# An antibody Fv against the sulfur carrier protein CysO

The target is the bacterial sulfur carrier protein CysO: MSVNVRIPTILRTYTGGQAEVPAEGSTLAEVIESLEKNHPGIAARVLDDQGKLRRFVNVYVNDDDVRFEQGLDTATPQGAGVSIIPAVAGG

The starting Fv, with heavy chain (HC) and light chain (LC) each numbered sequentially: VH: EVQLLESGGGVVQPGGSLRLSCAASGFTFSENRMNWVRQAPGRGLEWVSAISPNGRNTYYADSVKGRFTISRDNSKNTLYLQMNSLRAEDTAVYYCAKEPDYLRLLEGETESDYWGQGTLVTVSS VL: DIVMTQSPLSLPVTPGEPASISCRSSQSLLDEDGLNLLDWYLQKPGQSPQLLIYLASHRLSGVPDRFSGSGSGTDFTLKISRVEAEDVGVYYCMQDLQLPYTFGQGTRLEIK

Predicted starting complex, target first:
Amino acid sequence: MSVNVRIPTILRTYTGGQAEVPAEGSTLAEVIESLEKNHPGIAARVLDDQGKLRRFVNVYVNDDDVRFEQGLDTATPQGAGVSIIPAVAGG
Amino acid sequence: EVQLLESGGGVVQPGGSLRLSCAASGFTFSENRMNWVRQAPGRGLEWVSAISPNGRNTYYADSVKGRFTISRDNSKNTLYLQMNSLRAEDTAVYYCAKEPDYLRLLEGETESDYWGQGTLVTVSS
Amino acid sequence: DIVMTQSPLSLPVTPGEPASISCRSSQSLLDEDGLNLLDWYLQKPGQSPQLLIYLASHRLSGVPDRFSGSGSGTDFTLKISRVEAEDVGVYYCMQDLQLPYTFGQGTRLEIK
């Protein structure tokens, strides 16, 4: 499955400044592995050391918040839009 | 614990060359974008250069572009700055710096010491 | 280039009294996700810079709660509610919204 991933500004240092990058995967977990292969360092900013999505990272697949779906097992169909969004409550 | 240790500074004449090294430990070096920042004596801070985690993308301040080359060796956890055609205005303490990992910091992770101690480069006749 | 302008450049303070440092950017530091890409550093005498406040308002772990950051867009403030002798040094704001990363001129905080 080929998908397009929106990258937030604070992570674009890992994508060479690109706001959107292609990735491959049938699940969000596979998409994140694909991102790491092409953009080393990005998985450690999205996943914690237990391999879970970080508390302040929201991910949407076709506008659906994956936390209300299957999390990292959420399906990523061909042509899906994936958005990585920092969920920062102000200090 | 993050540690960054710069070396290779010294006294050099205008037009000369120096190579700075920065030994990194306490974090996954190959997953981090790295920077050089300098501070002329008694002056403020100036960003000099950055390099992507895999080393393919390099960035330079206009003041050093064409004269300085940033590089990294991820197998040695070492960042480099090759400085050619040195000028008096390049005299500064040079710091190796890791960028803050904002998402990890928001979760309360306690990485500190984003900057090394610095190494002094003096360009004088 | 984003120009960062600090004021004051010199800040003598009586111990126990508050201090306030202003930082203004030539363009907004607010990104599309609502984050202000503005950090505050302290350089103590003879030391390298150390991070105090990140994303305008978040204290780094271990930084005393007498330090607070505020502001958004182009106008930012670092406040110290009660200055202590260990707070002396030069304070820098820095933007990392875009390259080249740029710093304010620095504010030298000194004890009167």

Every structure and every change in binding described here is a prediction, not a measurement.

## Step 1: HC N57Y+T58I+R104Q

HC N57Y+T58I+R104Q is strongly favored by the calculation and becomes the incumbent. In CDR-H2, N57 only grazes target G16, whereas the larger tyrosine lies against target Y14, T15 and G16 and hydrogen-bonds to Q18 and H39. Neighboring HC I58, like the threonine before it, makes no lasting contact.

In CDR-H3, R104 holds a positive charge close to target R54. Glutamine keeps the contact without the repulsion and adds a hydrogen bond to the backbone of target A44. Both the tyrosine and the glutamine plausibly help, but this step cannot separate them.

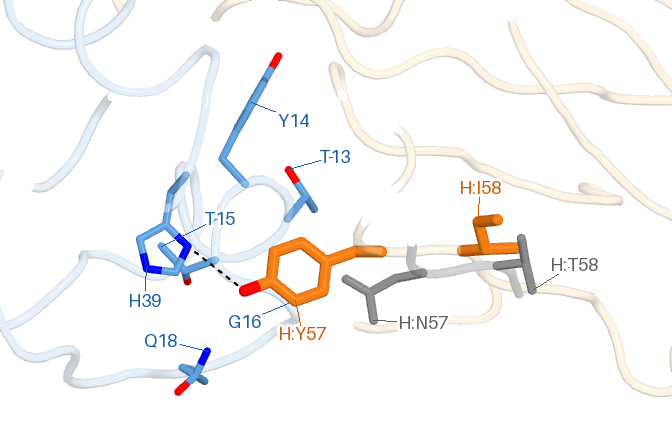
HC N57Y+T58I beside target T13 to G16, Q18 and H39, with old side chains gray, new ones orange and target residues blue. Only one of the repeated predictions is pictured each time, with dashes for its possible hydrogen bonds; the discussion ignores those that don't recur across predictions.

## Step 2: HC R33K+Y59H and LC E32L

With HC R33K+Y59H and LC E32L, predicted affinity is lower than the incumbent's. The lysine in CDR-H1 hydrogen-bonds to target T13 but gives up the arginine's contacts with Y14, and HC H59 loses the tyrosine's light touch on target G16 and G17. In CDR-L1, leucine can reproduce neither the glutamate's salt bridge to target R12 nor its hydrogen bond to T9, a likely part of the cost.

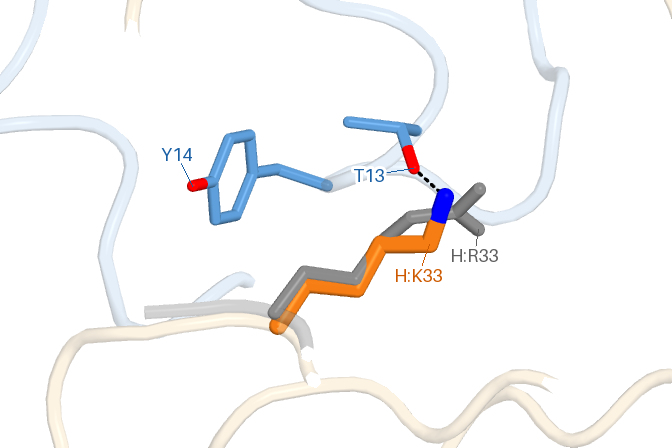
HC R33K with target T13 and Y14.

## Step 3: HC L106M

HC L106M leaves predicted affinity essentially unchanged, and the incumbent stays. Leucine and methionine at this CDR-H3 position both rest against target F56 and V88. This nonpolar patch appears to accept either greasy side chain.

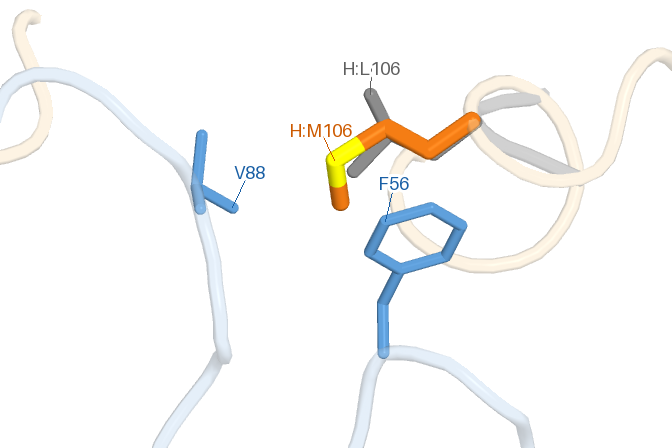
HC L106M with target F56 and V88.

## Step 4: HC Y102S and LC D33V+Y101H

The combination of HC Y102S and LC D33V+Y101H is strongly disfavored by the calculation, which finds no reliable binding mode. In the incumbent, HC Y102 in CDR-H3 covers target I10, LC D33 in CDR-L1 lies against target P86, and LC Y101 in CDR-L3 brushes target T13. Replacing the ring over I10 with a small polar serine may be costly, but no new contacts are available to test that idea.

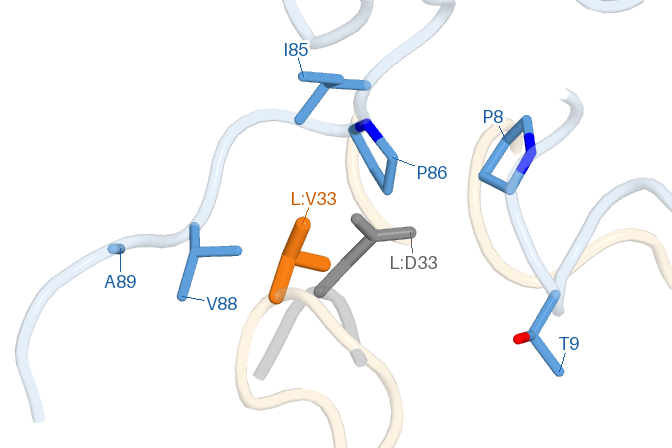
LC D33V with target P8, T9, I85, P86, V88 and A89.

## Step 5: HC D101F+L106D and LC E32K

HC D101F+L106D with LC E32K is predicted to destabilize the complex severely, leaving the Fv without a credible placement. Each mutation works against the local chemistry. Phenylalanine removes the salt bridge from HC D101 in CDR-H3 to target R45, aspartate brings a charge to nonpolar target F56 and V88, and lysine reverses the charge facing target R12. Any of them could contribute.

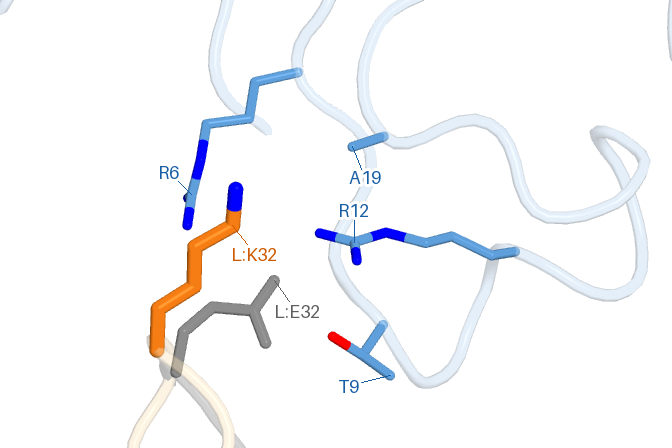
LC E32K with target R6, T9, R12 and A19.

## Step 6: HC E31D+Y57N+E107S

The calculation disfavors HC E31D+Y57N+E107S. In CDR-H1, D31 keeps a backbone hydrogen bond with target R45 but sits near the like charge of target E36. Restoring HC N57 reduces the tyrosine's broad contact to a graze of target G16. In CDR-H3, the short S107 loses the glutamate's salt bridge to target R54 and its hydrogen bond to the R55 backbone. These losses arrive together, so their separate weights are unknown.

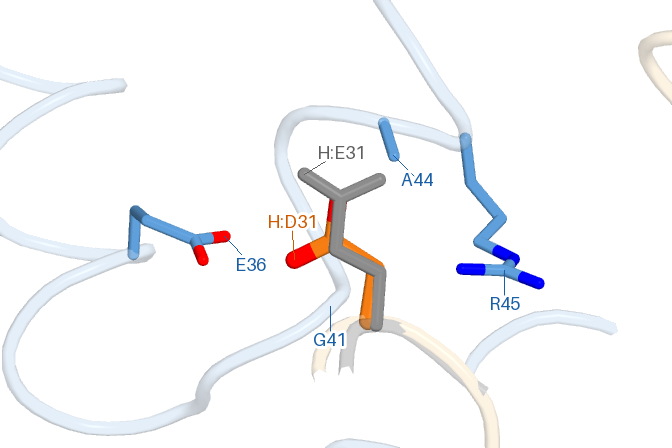
HC E31D with target E36, G41, A44 and R45.

## Step 7: HC N54R+L103D and LC D31Y

Predicted affinity is far lower for HC N54R+L103D with LC D31Y, and the docking becomes uncertain. The incumbent's HC L103, in CDR-H3, nestles among target I10, F56 and V57. An aspartate there would have to shed water with no compensating charge among those residues, which makes it the leading suspect. The bulkier replacements for HC N54, against target P40, and LC D31, against target T9, could also interfere.

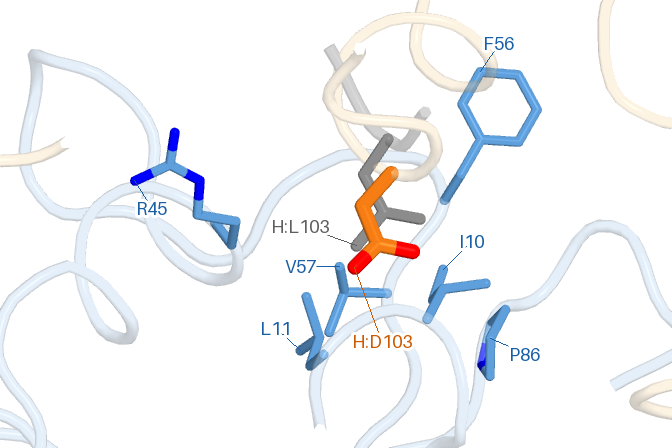
HC L103D, laid onto the incumbent's pose, with target I10, L11, R45, F56, V57 and P86.

## Step 8: HC Y57Q+Y59Q+L106V

HC Y57Q+Y59Q+L106V is predicted to destabilize the complex. Without the two CDR-H2 rings, Q57 only skims target T13 and G16, Q59 makes no persistent contact, and nearby HC R56 loses its hydrogen bond to the backbone of target N38. HC V106 still reaches target F56 and V88, so the thinner CDR-H2 contact is the likelier explanation.

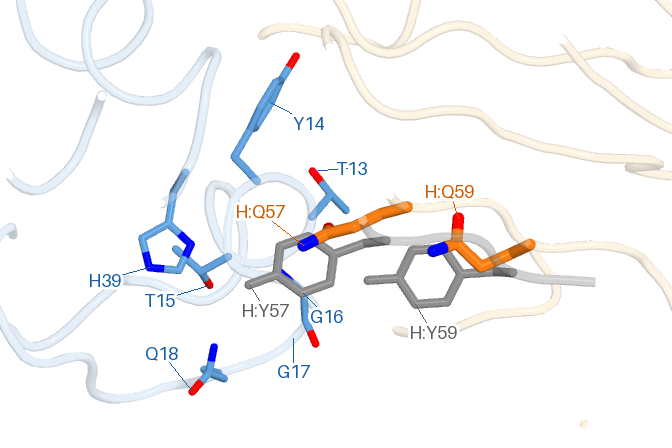
HC Y57Q+Y59Q with target T13 to Q18 and H39.

## Step 9: HC E31R+N32Y+E107Q

For HC E31R+N32Y+E107Q, predicted affinity is much lower. R31 retains the backbone hydrogen bond with target R45, while Y32 merely leans on that arginine where asparagine formed a hydrogen bond. HC Q107 still touches target R54 and F56 but forms no salt bridge. Elsewhere, HC R33 loses target Y14. The mutations make the Fv less acidic opposite a basic surface, which may explain part of the drop.

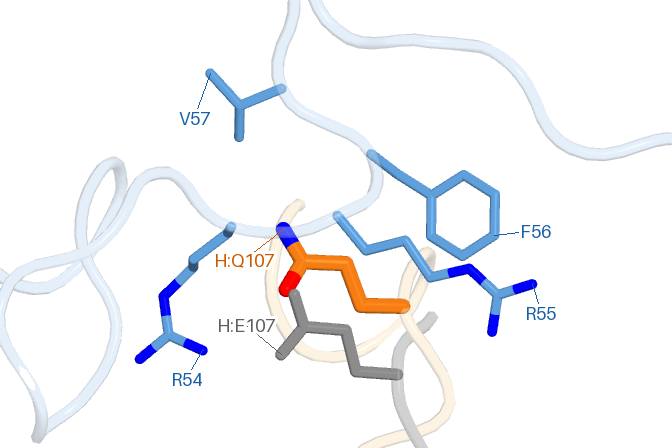
HC E107Q with target R54, R55, F56 and V57.

## Step 10: HC P53I+L106V and LC L37F

HC P53I+L106V with LC L37F is heavily disfavored by the calculation. In CDR-H2, P53 touches both target Y14 and P40, but isoleucine keeps only P40. HC R33 also loses Y14, and HC N32 loses its hydrogen bond to target R45. HC V106 keeps its partners, as does LC F37 in CDR-L1, against target T9 and I10. The proline may help seat both loops around Y14, although crowding by the phenylalanine cannot be excluded.

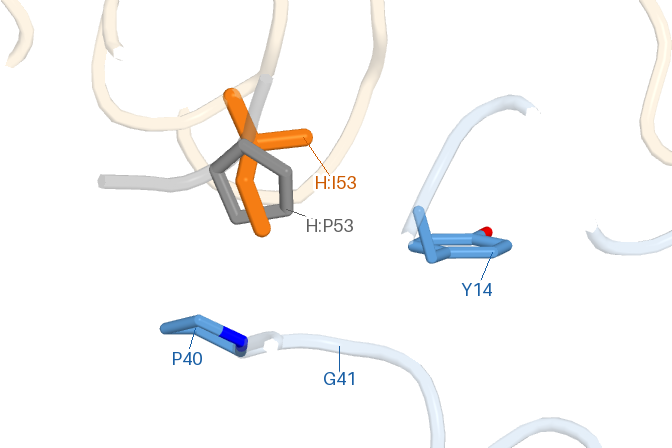
HC P53I with target Y14, P40 and G41.

## Step 11: HC N32E+R33L+E107S

HC N32E+R33L+E107S is predicted to stabilize the complex and takes over as the incumbent. HC E32 turns a hydrogen bond with target R45 into a salt bridge. L33 keeps a nonpolar contact with target T13 and Y14, and HC Y59 now lies against T13 and hydrogen-bonds to the backbones of T13 and G16.

These gains apparently outweigh the lost hydrogen bonds, which include HC Y57 to target Q18 and HC Q104 to target A44. HC S107 again gives up the salt bridge to target R54, so that pairing is dispensable here, and its loss need not explain steps 6 and 9.

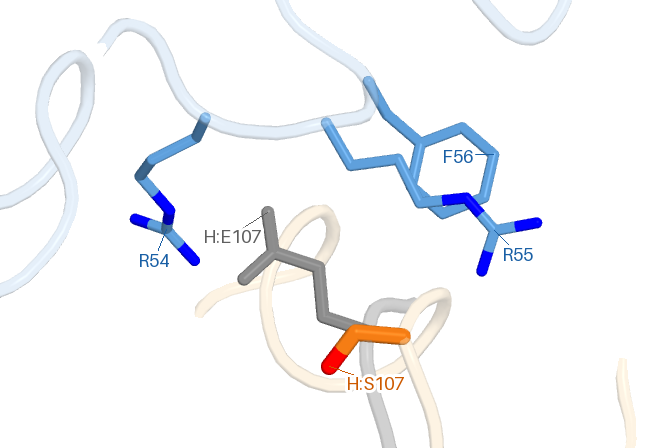
HC E107S with target R54, R55 and F56.

## Step 12: HC L33N+P53V+D101Y

Against the new incumbent, HC L33N+P53V+D101Y gives a far lower predicted affinity, and the pose shifts. N33 hydrogen-bonds to target T13 and still touches Y14, while V53, like isoleucine earlier, loses Y14. HC Y101 contacts target R45 and hydrogen-bonds to Y14 but cannot form the aspartate's salt bridge. The new hydrogen bonds seem a poor exchange for the charge pair and the original fit.

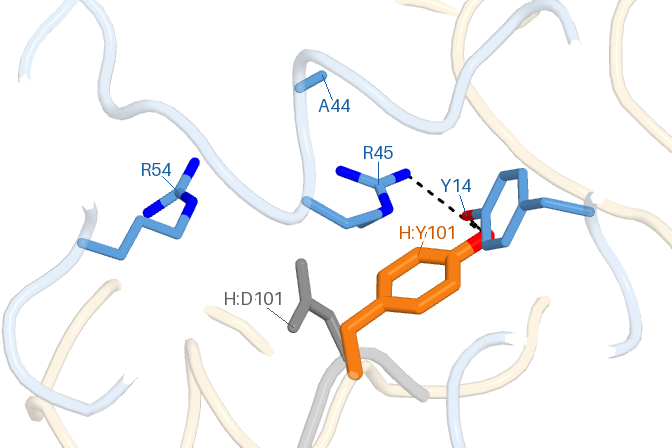
HC D101Y with target Y14, A44, R45 and R54.

## Step 13: HC Y57N

On its own, HC Y57N is disfavored by the calculation. Asparagine keeps target G16 but loses Y14, T15 and the hydrogen bond to H39, and HC Y59 loses its packing against target T13. This single reversion isolates the tyrosine's contribution and supports a role for it in steps 1 and 6. Its broad ring and distant hydroxyl probably span a surface that a short amide cannot.

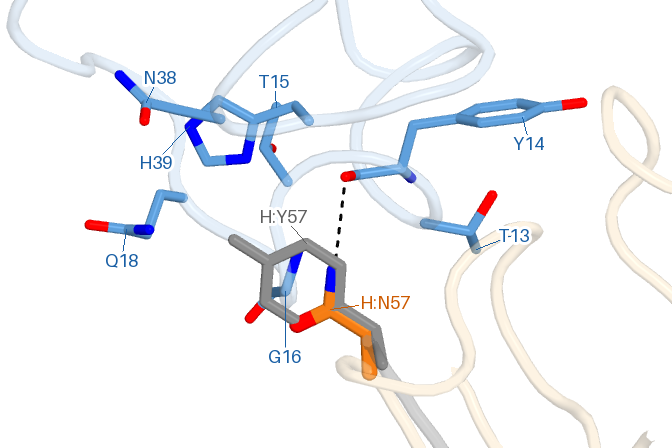
HC Y57N with target T13 to G16, Q18, N38 and H39.

## Step 14: HC Y57Q+D101L+S107N

HC Y57Q+D101L+S107N is predicted to destabilize the complex greatly. Q57 holds only target G16, and HC R56 and Y59 lose hydrogen bonds to the target backbone. HC L101 touches target R45 without pairing with its charge, while N107 makes only glancing contact with target R54 to F56. The drop exceeds that of step 13, consistent with an added cost for losing the aspartate.

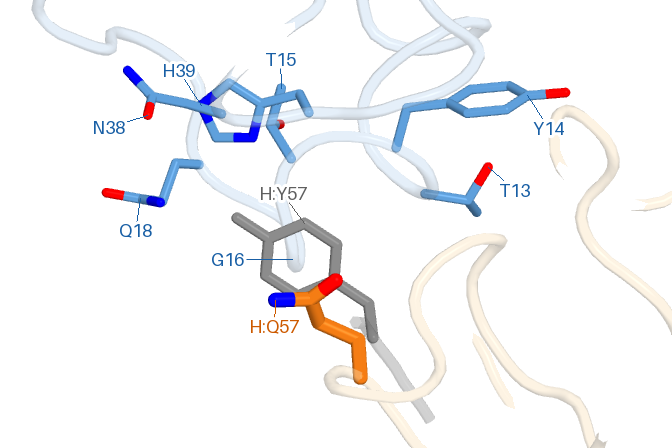
HC Y57Q with target T13 to G16, Q18, N38 and H39.

## Step 15: HC G55S

With HC G55S, predicted affinity is higher, and the variant becomes the incumbent. Neither glycine nor serine at this CDR-H2 position makes a lasting contact with the target, although neighboring HC R56 gains one with target P40. Serine may restrict the loop to a useful shape, but the contacts alone do not establish the cause.

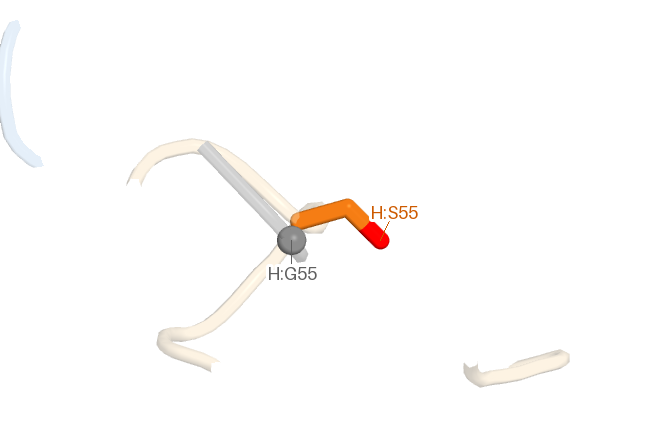
HC G55S, with no target residue close enough to be drawn.

## The final design

The best design overall carries HC N32E+R33L+G55S+N57Y+T58I+R104Q+E107S, from steps 1, 11 and 15, with the LC unchanged. Its modelled interface is confident, and its predicted affinity is far higher than that of the starting Fv.

Its sequences are: VH: EVQLLESGGGVVQPGGSLRLSCAASGFTFSEELMNWVRQAPGRGLEWVSAISPNSRYIYYADSVKGRFTISRDNSKNTLYLQMNSLRAEDTAVYYCAKEPDYLQLLSGETESDYWGQGTLVTVSS VL: DIVMTQSPLSLPVTPGEPASISCRSSQSLLDEDGLNLLDWYLQKPGQSPQLLIYLASHRLSGVPDRFSGSGSGTDFTLKISRVEAEDVGVYYCMQDLQLPYTFGQGTRLEIK

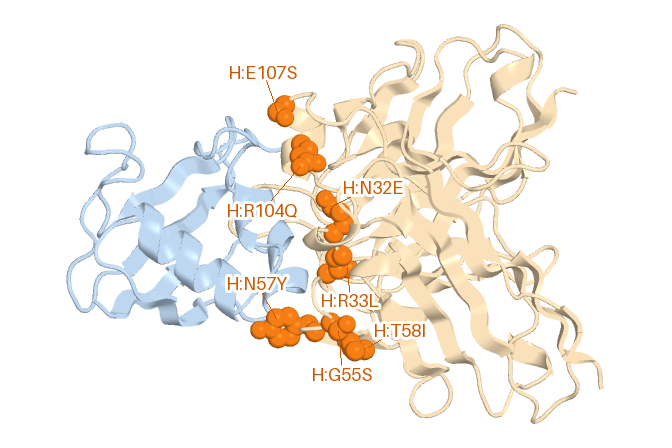
The whole final complex, with the target pale blue, the Fv pale orange and side chains that differ from the start as orange spheres.

## What CysO wants from a binder

The predictions favor acidic side chains opposite the target's arginines: HC E32 and D101 at R45, LC E32 and D33 at R6, with LC E32 also reaching R12, and HC E109 at R54. Near target R54, the favored designs carry neutral HC Q104 in place of arginine and can do without an acid at HC 107.

The nonpolar surface formed by target I10, F56, P86 and V88 is best met with hydrophobic side chains, here HC Y102, L103 and L106 and LC L35 and L37. Methionine serves equally well at HC 106.

Around target T13 to G16, H39 and P40, the calculation favors HC L33, P53, Y57 and Y59, which combine close packing with hydrogen bonds from the tyrosines. HC Y57 has the most direct support, and HC S55 helps without touching the target.

The changes to avoid are an amide at HC 57 and, on the weaker evidence of combined mutations, replacing HC P53, removing the acid at HC 101 or LC 32, and putting a charge against the hydrophobic patch.